Side-chain replacements in a nanobody against a plasmid stabilization system protein

The target is a plasmid stabilization system protein from the Terrabacteria group. Its modelled binding site combines a strand near the N-terminus with a helical surface, where hydrophobic side chains lie among charged and polar ones.

Target sequence: MTFQVEITPIAEAQIEQAYRWYRERNPEFADRWFRGLMNTIATLQEKPQRCALAVEHEIFPEEVRQLLYGKAKNVYRVLFAIRDDTVYVLYVRHSSQAPLTLNDVEELRGGI

The binder is a nanobody (VHH) of 112 residues, with this starting sequence: EVQLVESGGGLVQAGGSLRLSCVASGINIENRVMAWYRQPPGNERDWVATIFGRSAFYADSVKGRFTVSRDNAKNTLYLQMNSLEPEDTATYYCWDITTDIWGQGTLVTVSS

The predicted pose of the binder on its target:
Amino acid sequence: MTFQVEITPIAEAQIEQAYRWYRERNPEFADRWFRGLMNTIATLQEKPQRCALAVEHEIFPEEVRQLLYGKAKNVYRVLFAIRDDTVYVLYVRHSSQAPLTLNDVEELRGGI
Amino acid sequence: EVQLVESGGGLVQAGGSLRLSCVASGINIENRVMAWYRQPPGNERDWVATIFGRSAFYADSVKGRFTVSRDNAKNTLYLQMNSLEPEDTATYYCWDITTDIWGQGTLVTVSS
Repeated sequence: MTFQVEITPIAEAQIEQAYRWYRERNPEFADRWFRGLMNTIATLQEKPQRCALAVEHEIFPEEVRQLLYGKAKNVYRVLFAIRDDTVYVLYVRHSSQAPLTLNDVEELRGGI
Repeated sequence: EVQLVESGGGLVQAGGSLRLSCVASGINIENRVMAWYRQPPGNERDWVATIFGRSAFYADSVKGRFTVSRDNAKNTLYLQMNSLEPEDTATYYCWDITTDIWGQGTLVTVSS
């Protein structure tokens, strides 16, 4: 079964913020990073259930899984949910950021 | 054979609008990550916009002015460019991230 993959407004903003930060420092790396991220997210079209639950999965009312992207100091956590035949990428966070809390989620959703 | 062919470039006055097209053959664009890049005269290629599913991402320099879209029935990627500025002068390329195939480009010249 092939899944649709959608990126939520929150995750889009997080991707854009990270890309902007890299672009200011090393444009060539930023472009490679962005391409790799998009390719990695696209792999969720197949067997997204293979990904483990996110470490903070218990704060969500649904199963939230994570897919890791990157290496060394540039590792990101792609947090997603599977709803019917669609994968929703909910958050894209640098691995150095603390796991999401209920307060974090309410603030982010309130800002949508 | 995968081919991407850009068209719609030309000379336009600052403040004007132009729509670029990228017709794909040998691939189906519907679920692919596709992008627009541009190469200003004497410079490296710069990222302009990316489309993934229903999500679109834009470089800061074009956000709010450019819109990427696709028509799956025509297997065509579009870039609608509004409020054009002289710094938008470049050869514009479409790109399929999965195959790493580039089009041959279409020249956009924005006069002041």

All structures and binding outcomes described here come from computational prediction and are not measurements. Residues are numbered sequentially along each chain, without an antibody numbering scheme. Each trial modifies the best design so far, called the incumbent, and is compared with it.

In the starting model, the binder's CDR2 region spans the target strand, from Val5 to Ile7, and the neighbouring helices. CDR1 reaches target Met38 and Gln45, CDR3 rests on target Arg35 and Asn39, and the framework meets the target around Tyr19, Arg20 and Arg23.

Trial 1 combines A56L and F57Y in CDR2, and predicted affinity decreases sharply. Binder Ala56 only grazes the target, whereas Phe57 nestles among target Ile7, Glu12, Ile15, Glu16 and Phe34. The variant has no reliable pose from which to read new contacts. A tyrosine hydroxyl may be hard to accommodate in this partly hydrophobic pocket, but the larger side chain at 56 could also contribute.

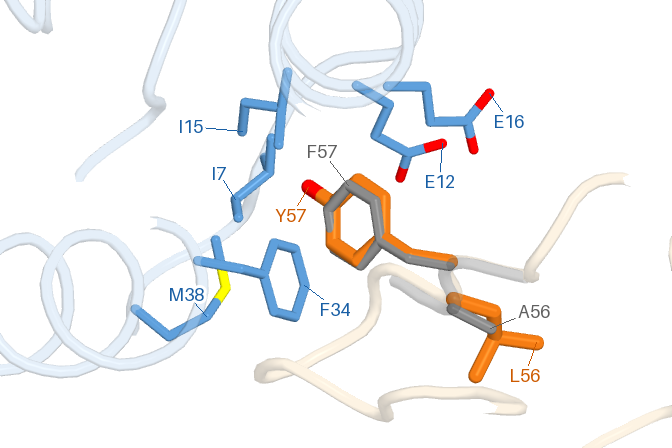
F57Y and A56L, with the variant laid onto the incumbent's pose, showing old side chains in gray, new ones in orange and target residues, including Ile7, Ile15 and Phe34, in blue. These views use one predicted model apiece and draw its polar contacts as dashes; the text counts only contacts that most of the models share.

Trial 2 makes the CDR2 replacement G53D, which brings a large decrease in predicted affinity. Binder Gly53 lightly touches target Val5, and the aspartate variant cannot be placed with confidence. The loop may need the small size or backbone freedom of glycine, and a carboxylate could also be repelled by nearby target Glu6.

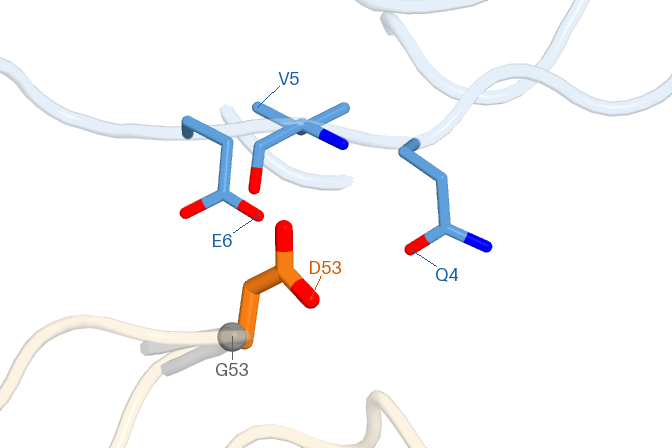
G53D beside target Gln4, Val5 and Glu6, with the variant laid onto the incumbent's pose.

With G53L and R54K in trial 3, predicted affinity decreases. Binder Arg54 forms a salt bridge with target Glu6 in the incumbent. Lysine keeps the charge, but the variant's pose is too uncertain to show whether the bridge survives. Both an acidic and a hydrophobic successor to Gly53 now accompany a loss, which fits a preference for glycine, although the lysine's share is unknown.

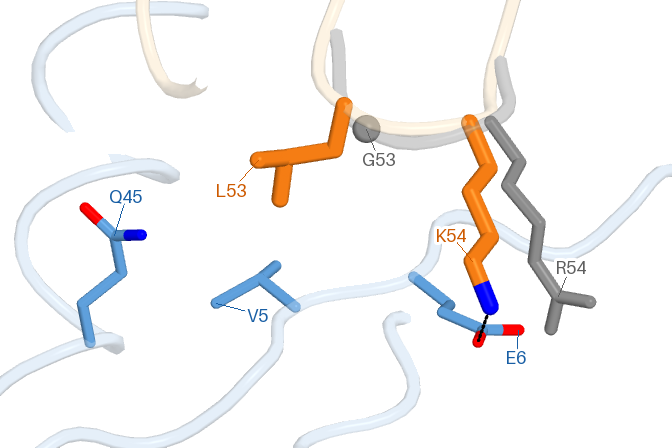
G53L and R54K with target Val5, Glu6 and Gln45.

Trial 4 introduces S55Q in CDR2, and predicted affinity decreases. Binder Ser55 hydrogen bonds to the backbone of target Ile7 and to target Glu12. No dependable pose emerges with glutamine. Although it is also polar, its longer side chain probably overshoots the partners that a short hydroxyl can reach.

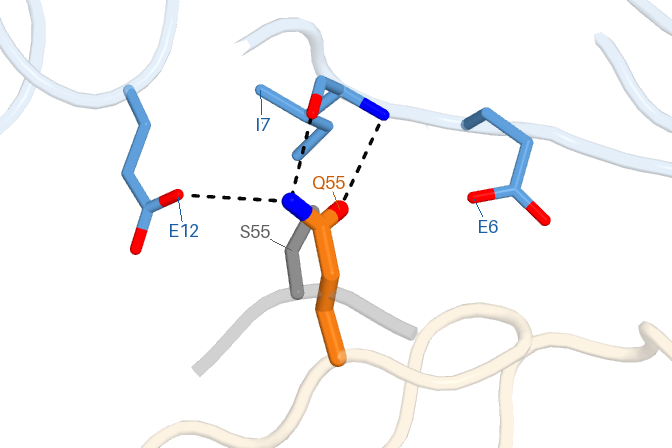
S55Q with target Glu6, Ile7 and Glu12.

Pairing N31T in CDR1 with S55L in trial 5 decreases predicted affinity greatly. In the incumbent, binder Asn31 has a backbone hydrogen bond with target Gln45, while the variant's binding mode is unresolved. Leucine has no hydroxyl to replace that of Ser55, which is a plausible cause, but its effect cannot be separated from that of the threonine.

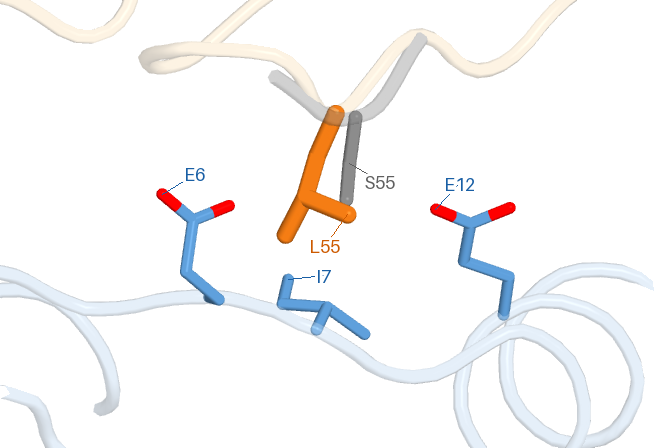
S55L near target Glu6, Ile7 and Glu12, with the variant superimposed on the incumbent's pose.

Trial 6 combines N28L in CDR1 with A56T in CDR2, and predicted affinity increases. Binder position 28 has no persistent contact with the target as either residue. Ala56 brushes target Glu12 and Glu16, and Thr56 brushes only Glu16. These contacts do not explain the gain, and neither replacement can be credited alone. Both pass into the new incumbent.

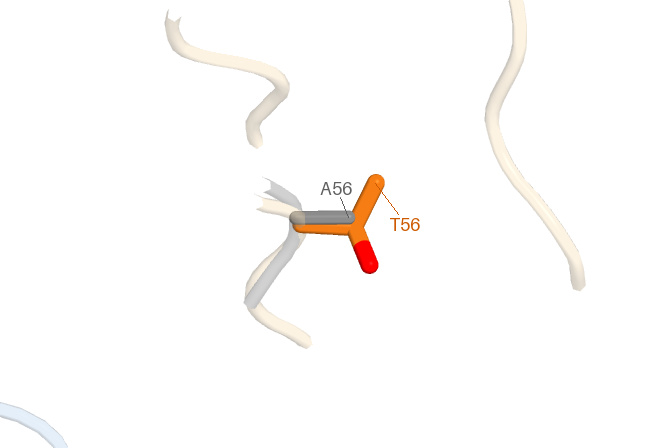
A56T, with no target residue close enough to be drawn.

In trial 7, R54I and F57M together decrease predicted affinity. Binder Ile54 still lies against target Glu6 but cannot form the salt bridge. Met57 keeps contact with target Glu12 and Phe34 and reaches Met38, while giving up Ile7, Ile15 and Glu16. Elsewhere, binder Ser55 loses its hydrogen bond to target Glu12, and binder Asp60 approaches the like-charged target Glu16. The lost charge pair and a less completely filled pocket may both matter.

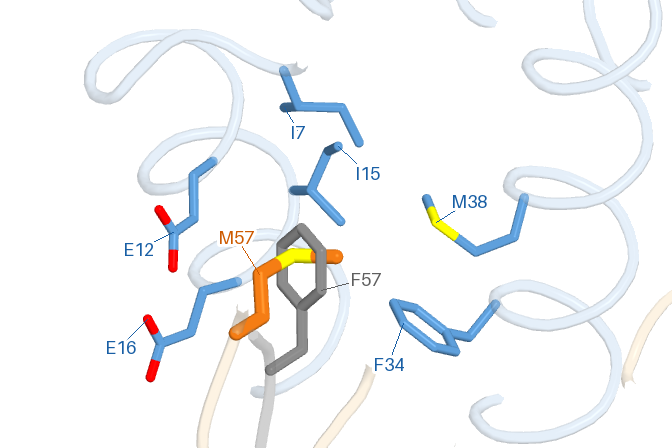
F57M among target Ile7, Glu12, Ile15, Glu16, Phe34 and Met38.

Trial 8 introduces R32H in CDR1 and T98Q in CDR3, with an increase in predicted affinity. Neither arginine nor histidine at binder position 32 engages the target steadily. Thr98 skims target Asn39, and the longer Gln98 extends this light contact to Ala42 and Gln45. Binder Ser55 gains packing against target Ile7, but binder Phe52 loses target Ile7 and Ile41, and binder Ile97 loses target Met38. This mixed exchange offers no clear cause, and both replacements are carried forward.

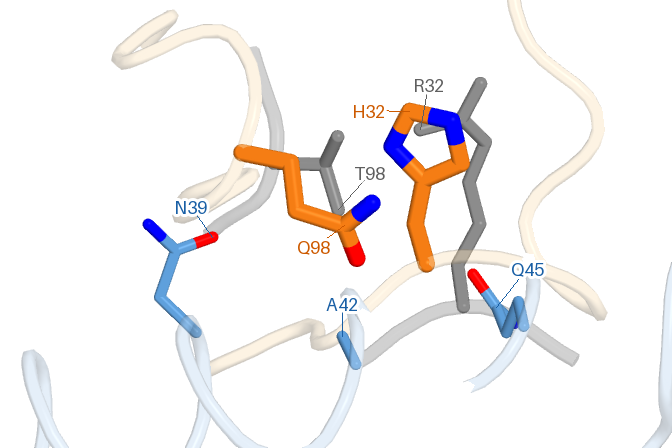
T98Q and R32H with target Asn39, Ala42 and Gln45.

The single CDR2 replacement F52L, in trial 9, decreases predicted affinity. Binder Phe52 bridges target Val5 on the strand and Met38 and Ala42 on a helix. Leu52 keeps Val5 but trades the other partners for Ile7 and Ile41. Packing is also lost between binder Val33 and target Met38, and between binder Ile97 and target Arg35. The broad aromatic ring may seat the binder against this helix better than a branched aliphatic group does.

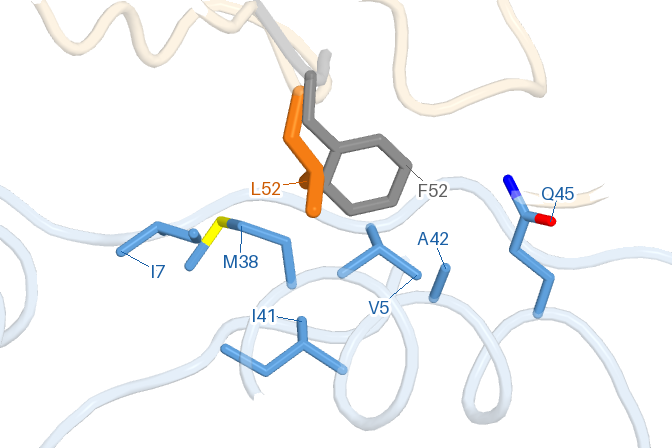
F52L with target Val5, Ile7, Met38, Ile41 and Ala42.

Trial 10 makes the CDR3 replacement I97L, and predicted affinity increases. In the incumbent, binder Ile97 rests on target Arg35, while Leu97 covers both Arg35 and Asn39. Binder Tyr37, in the framework, also gains hydrogen bonds to target Asp31 and Arg35. Leucine has the same size as isoleucine but branches farther from the backbone, so shape probably lets this edge of the interface settle more closely. Leu97 joins the incumbent.

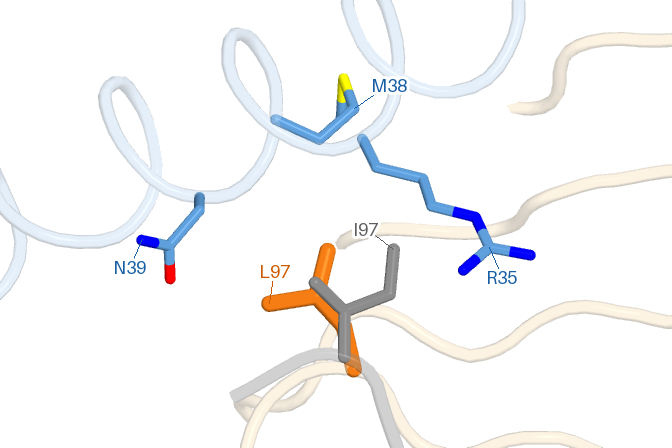
I97L with target Arg35, Met38 and Asn39.

When trial 11 combines F57L with D100K in CDR3, predicted affinity decreases steeply. Binder Phe57 occupies its original pocket in this incumbent and also touches target Met38, whereas Asp100 has no lasting target contact. The variant yields no trustworthy pose. Removal of the ring is the more obvious suspect, although this trial cannot exclude an effect of the charge reversal.

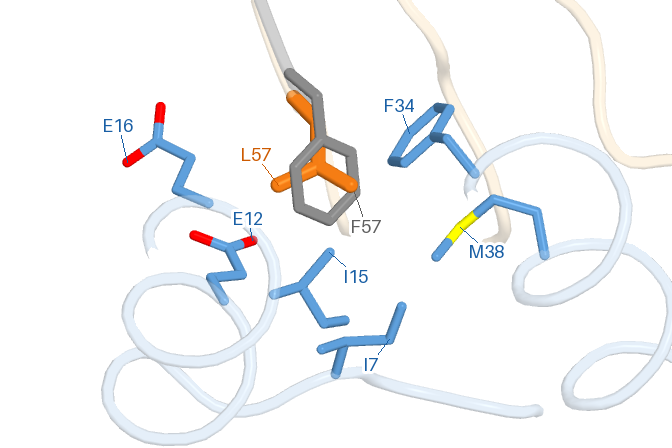
F57L with target Ile7, Glu12, Ile15, Glu16, Phe34 and Met38.

Trial 12 introduces T50N in CDR2, and the decrease in predicted affinity is large. Both threonine and asparagine lie against target Phe34. However, binder Tyr37 loses its hydrogen bonds to target Asp31 and Arg35, and binder Glu44 comes near the similarly charged target Glu28. An amide in place of threonine's methyl and hydroxyl groups may suit the aromatic surface poorly and disturb the adjoining framework contacts.

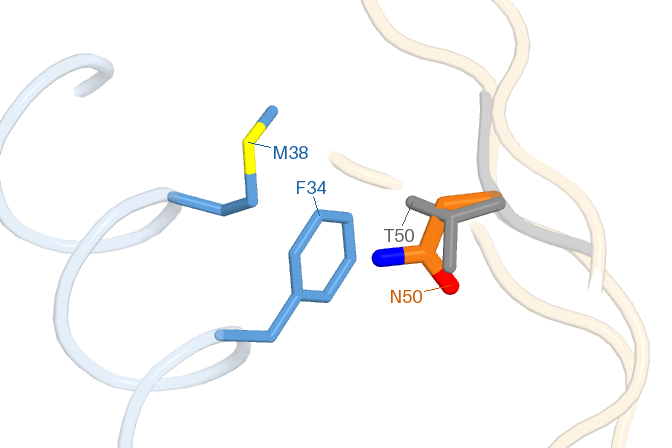
T50N beside target Phe34 and Met38.

R54S and F57Y, combined in trial 13, decrease predicted affinity sharply. The binder adopts a different pose, in which the salt bridge from Arg54 to target Glu6 is gone and Ser54 hydrogen bonds to target Glu16. Binder Tyr57 lies on target Tyr19 and Arg23, away from the pocket that phenylalanine fills. The new contacts apparently do not make up for the old arrangement, and either replacement could drive the move.

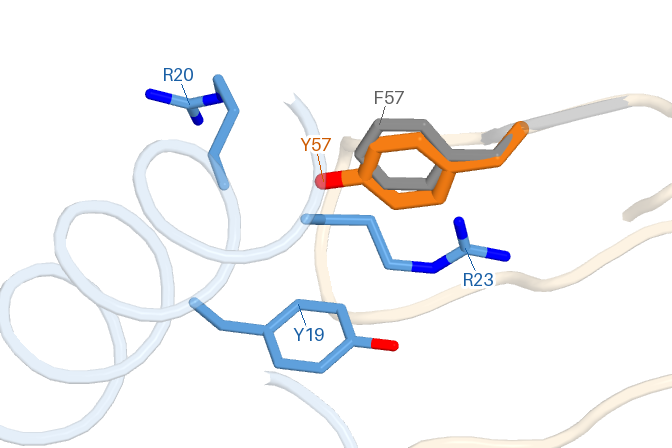
F57Y near target Tyr19, Arg20 and Arg23, with the incumbent laid onto the new pose.

Trial 14 pairs F57Y with L97M, and predicted affinity decreases greatly. The replacements affect both the pocket beside target Phe34 and the packing on target Arg35 and Asn39, and no new contacts can be assigned with confidence. Tyr57 has now accompanied a large loss with three different partner replacements. This suggests that its hydroxyl is poorly tolerated, though tyrosine is not tested alone and the effect of Met97 remains unknown.

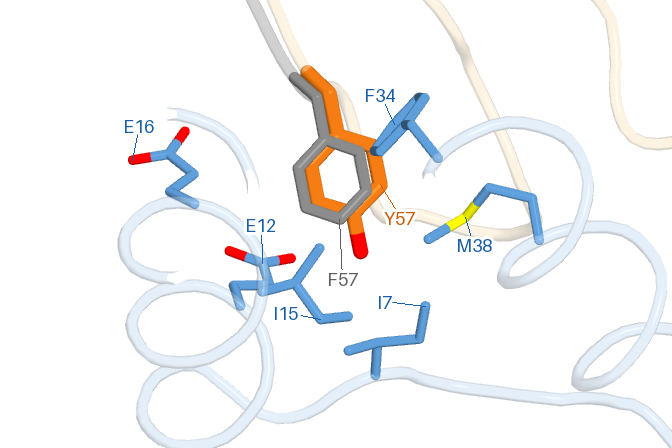
F57Y with target Ile7, Glu12, Ile15, Glu16, Phe34 and Met38.

Trial 15 makes F57L by itself, giving a large decrease in predicted affinity. Binder Leu57 retains target Ile7 and Glu12 but no longer reaches Ile15, Glu16, Phe34 or Met38. The pose shifts, separating binder Val33 from target Met38 and binder Thr50 from target Phe34, and breaking the hydrogen bond from binder Tyr37 to target Arg35. Binder Glu44 also nears target Glu28. A salt bridge from binder Asp46 to target Arg23 and packing of binder Phe52 on target Ile7 appear but do not compensate. Hydrophobicity alone therefore seems insufficient at 57, where the full ring probably holds the pose in place.

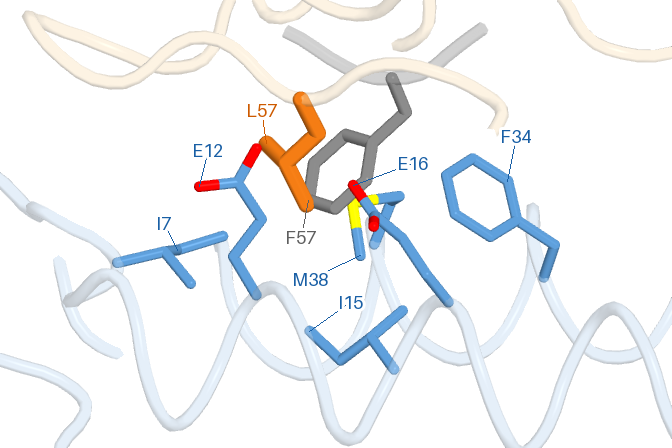
F57L among target residues including Ile7, Ile15, Phe34 and Met38.

In trial 16, I29V in CDR1 accompanies F52L, and predicted affinity decreases. Binder position 29 has no stable target contact before or after. Leu52 again takes up target Ile7 and Ile41, leaving Met38, Ala42 and Gln45. Binder Val33 loses target Met38, and binder Tyr37 loses its hydrogen bonds. In exchange, binder Arg54 gains a backbone hydrogen bond with target Glu6, and binder Gln98 settles against target Ala42. The resemblance to trial 9 points to Leu52 as the likely cause.

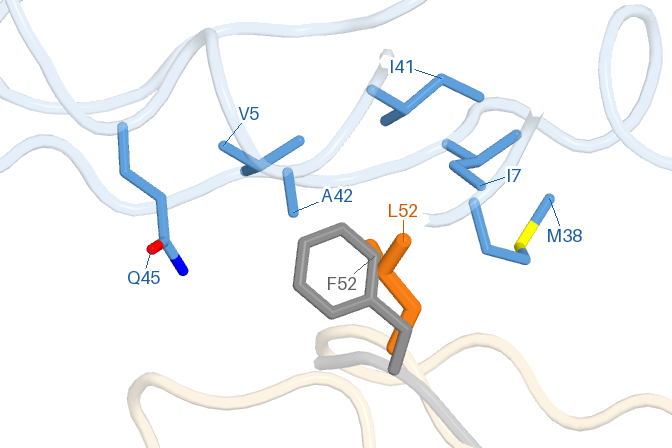
F52L with target Val5, Ile7, Met38, Ile41, Ala42 and Gln45.

The best design overall is the incumbent from trial 10, which carries N28L, R32H, A56T, I97L and T98Q. Its predicted affinity is far higher than that of the starting design, and its interface is modelled with confidence.

Final sequence: EVQLVESGGGLVQAGGSLRLSCVASGILIENHVMAWYRQPPGNERDWVATIFGRSTFYADSVKGRFTVSRDNAKNTLYLQMNSLEPEDTATYYCWDLQTDIWGQGTLVTVSS

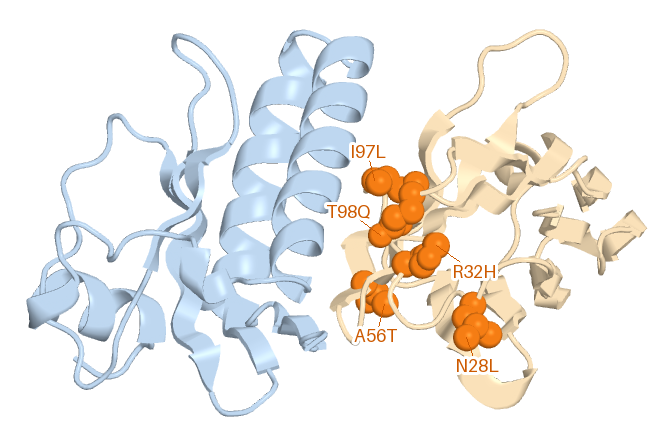
The whole final complex, with the target in pale blue, the binder in pale orange and the side chains that differ from the start as orange spheres.

The predictions favor a binder whose CDR2 carries the interface. Phe57 fills the pocket lined by target Ile7, Ile15, Phe34 and Met38, and Phe52 links target Val5 to the helix around Ala42. Around these rings, the preferred binder residues are a compact threonine at 50 against target Phe34, glycine at 53 beside the strand, and a short hydrogen-bonding serine at 55 for target Ile7 and Glu12. Arg54 supplies a positive charge opposite target Glu6, although its value is never isolated. In CDR3, leucine is favored over isoleucine at 97 against target Arg35 and Asn39, and it comes with hydrogen bonds from framework Tyr37.

The predictions disfavor leucine in place of either phenylalanine, an amide at 50, aspartate at 53 and a longer side chain at 55. Evidence from paired replacements also argues against tyrosine or methionine at 57 and leucine at 53. Binder positions 28, 32, 56 and 98, which touch the target lightly or not steadily, appear to offer more room for change while the central CDR2 contacts are preserved.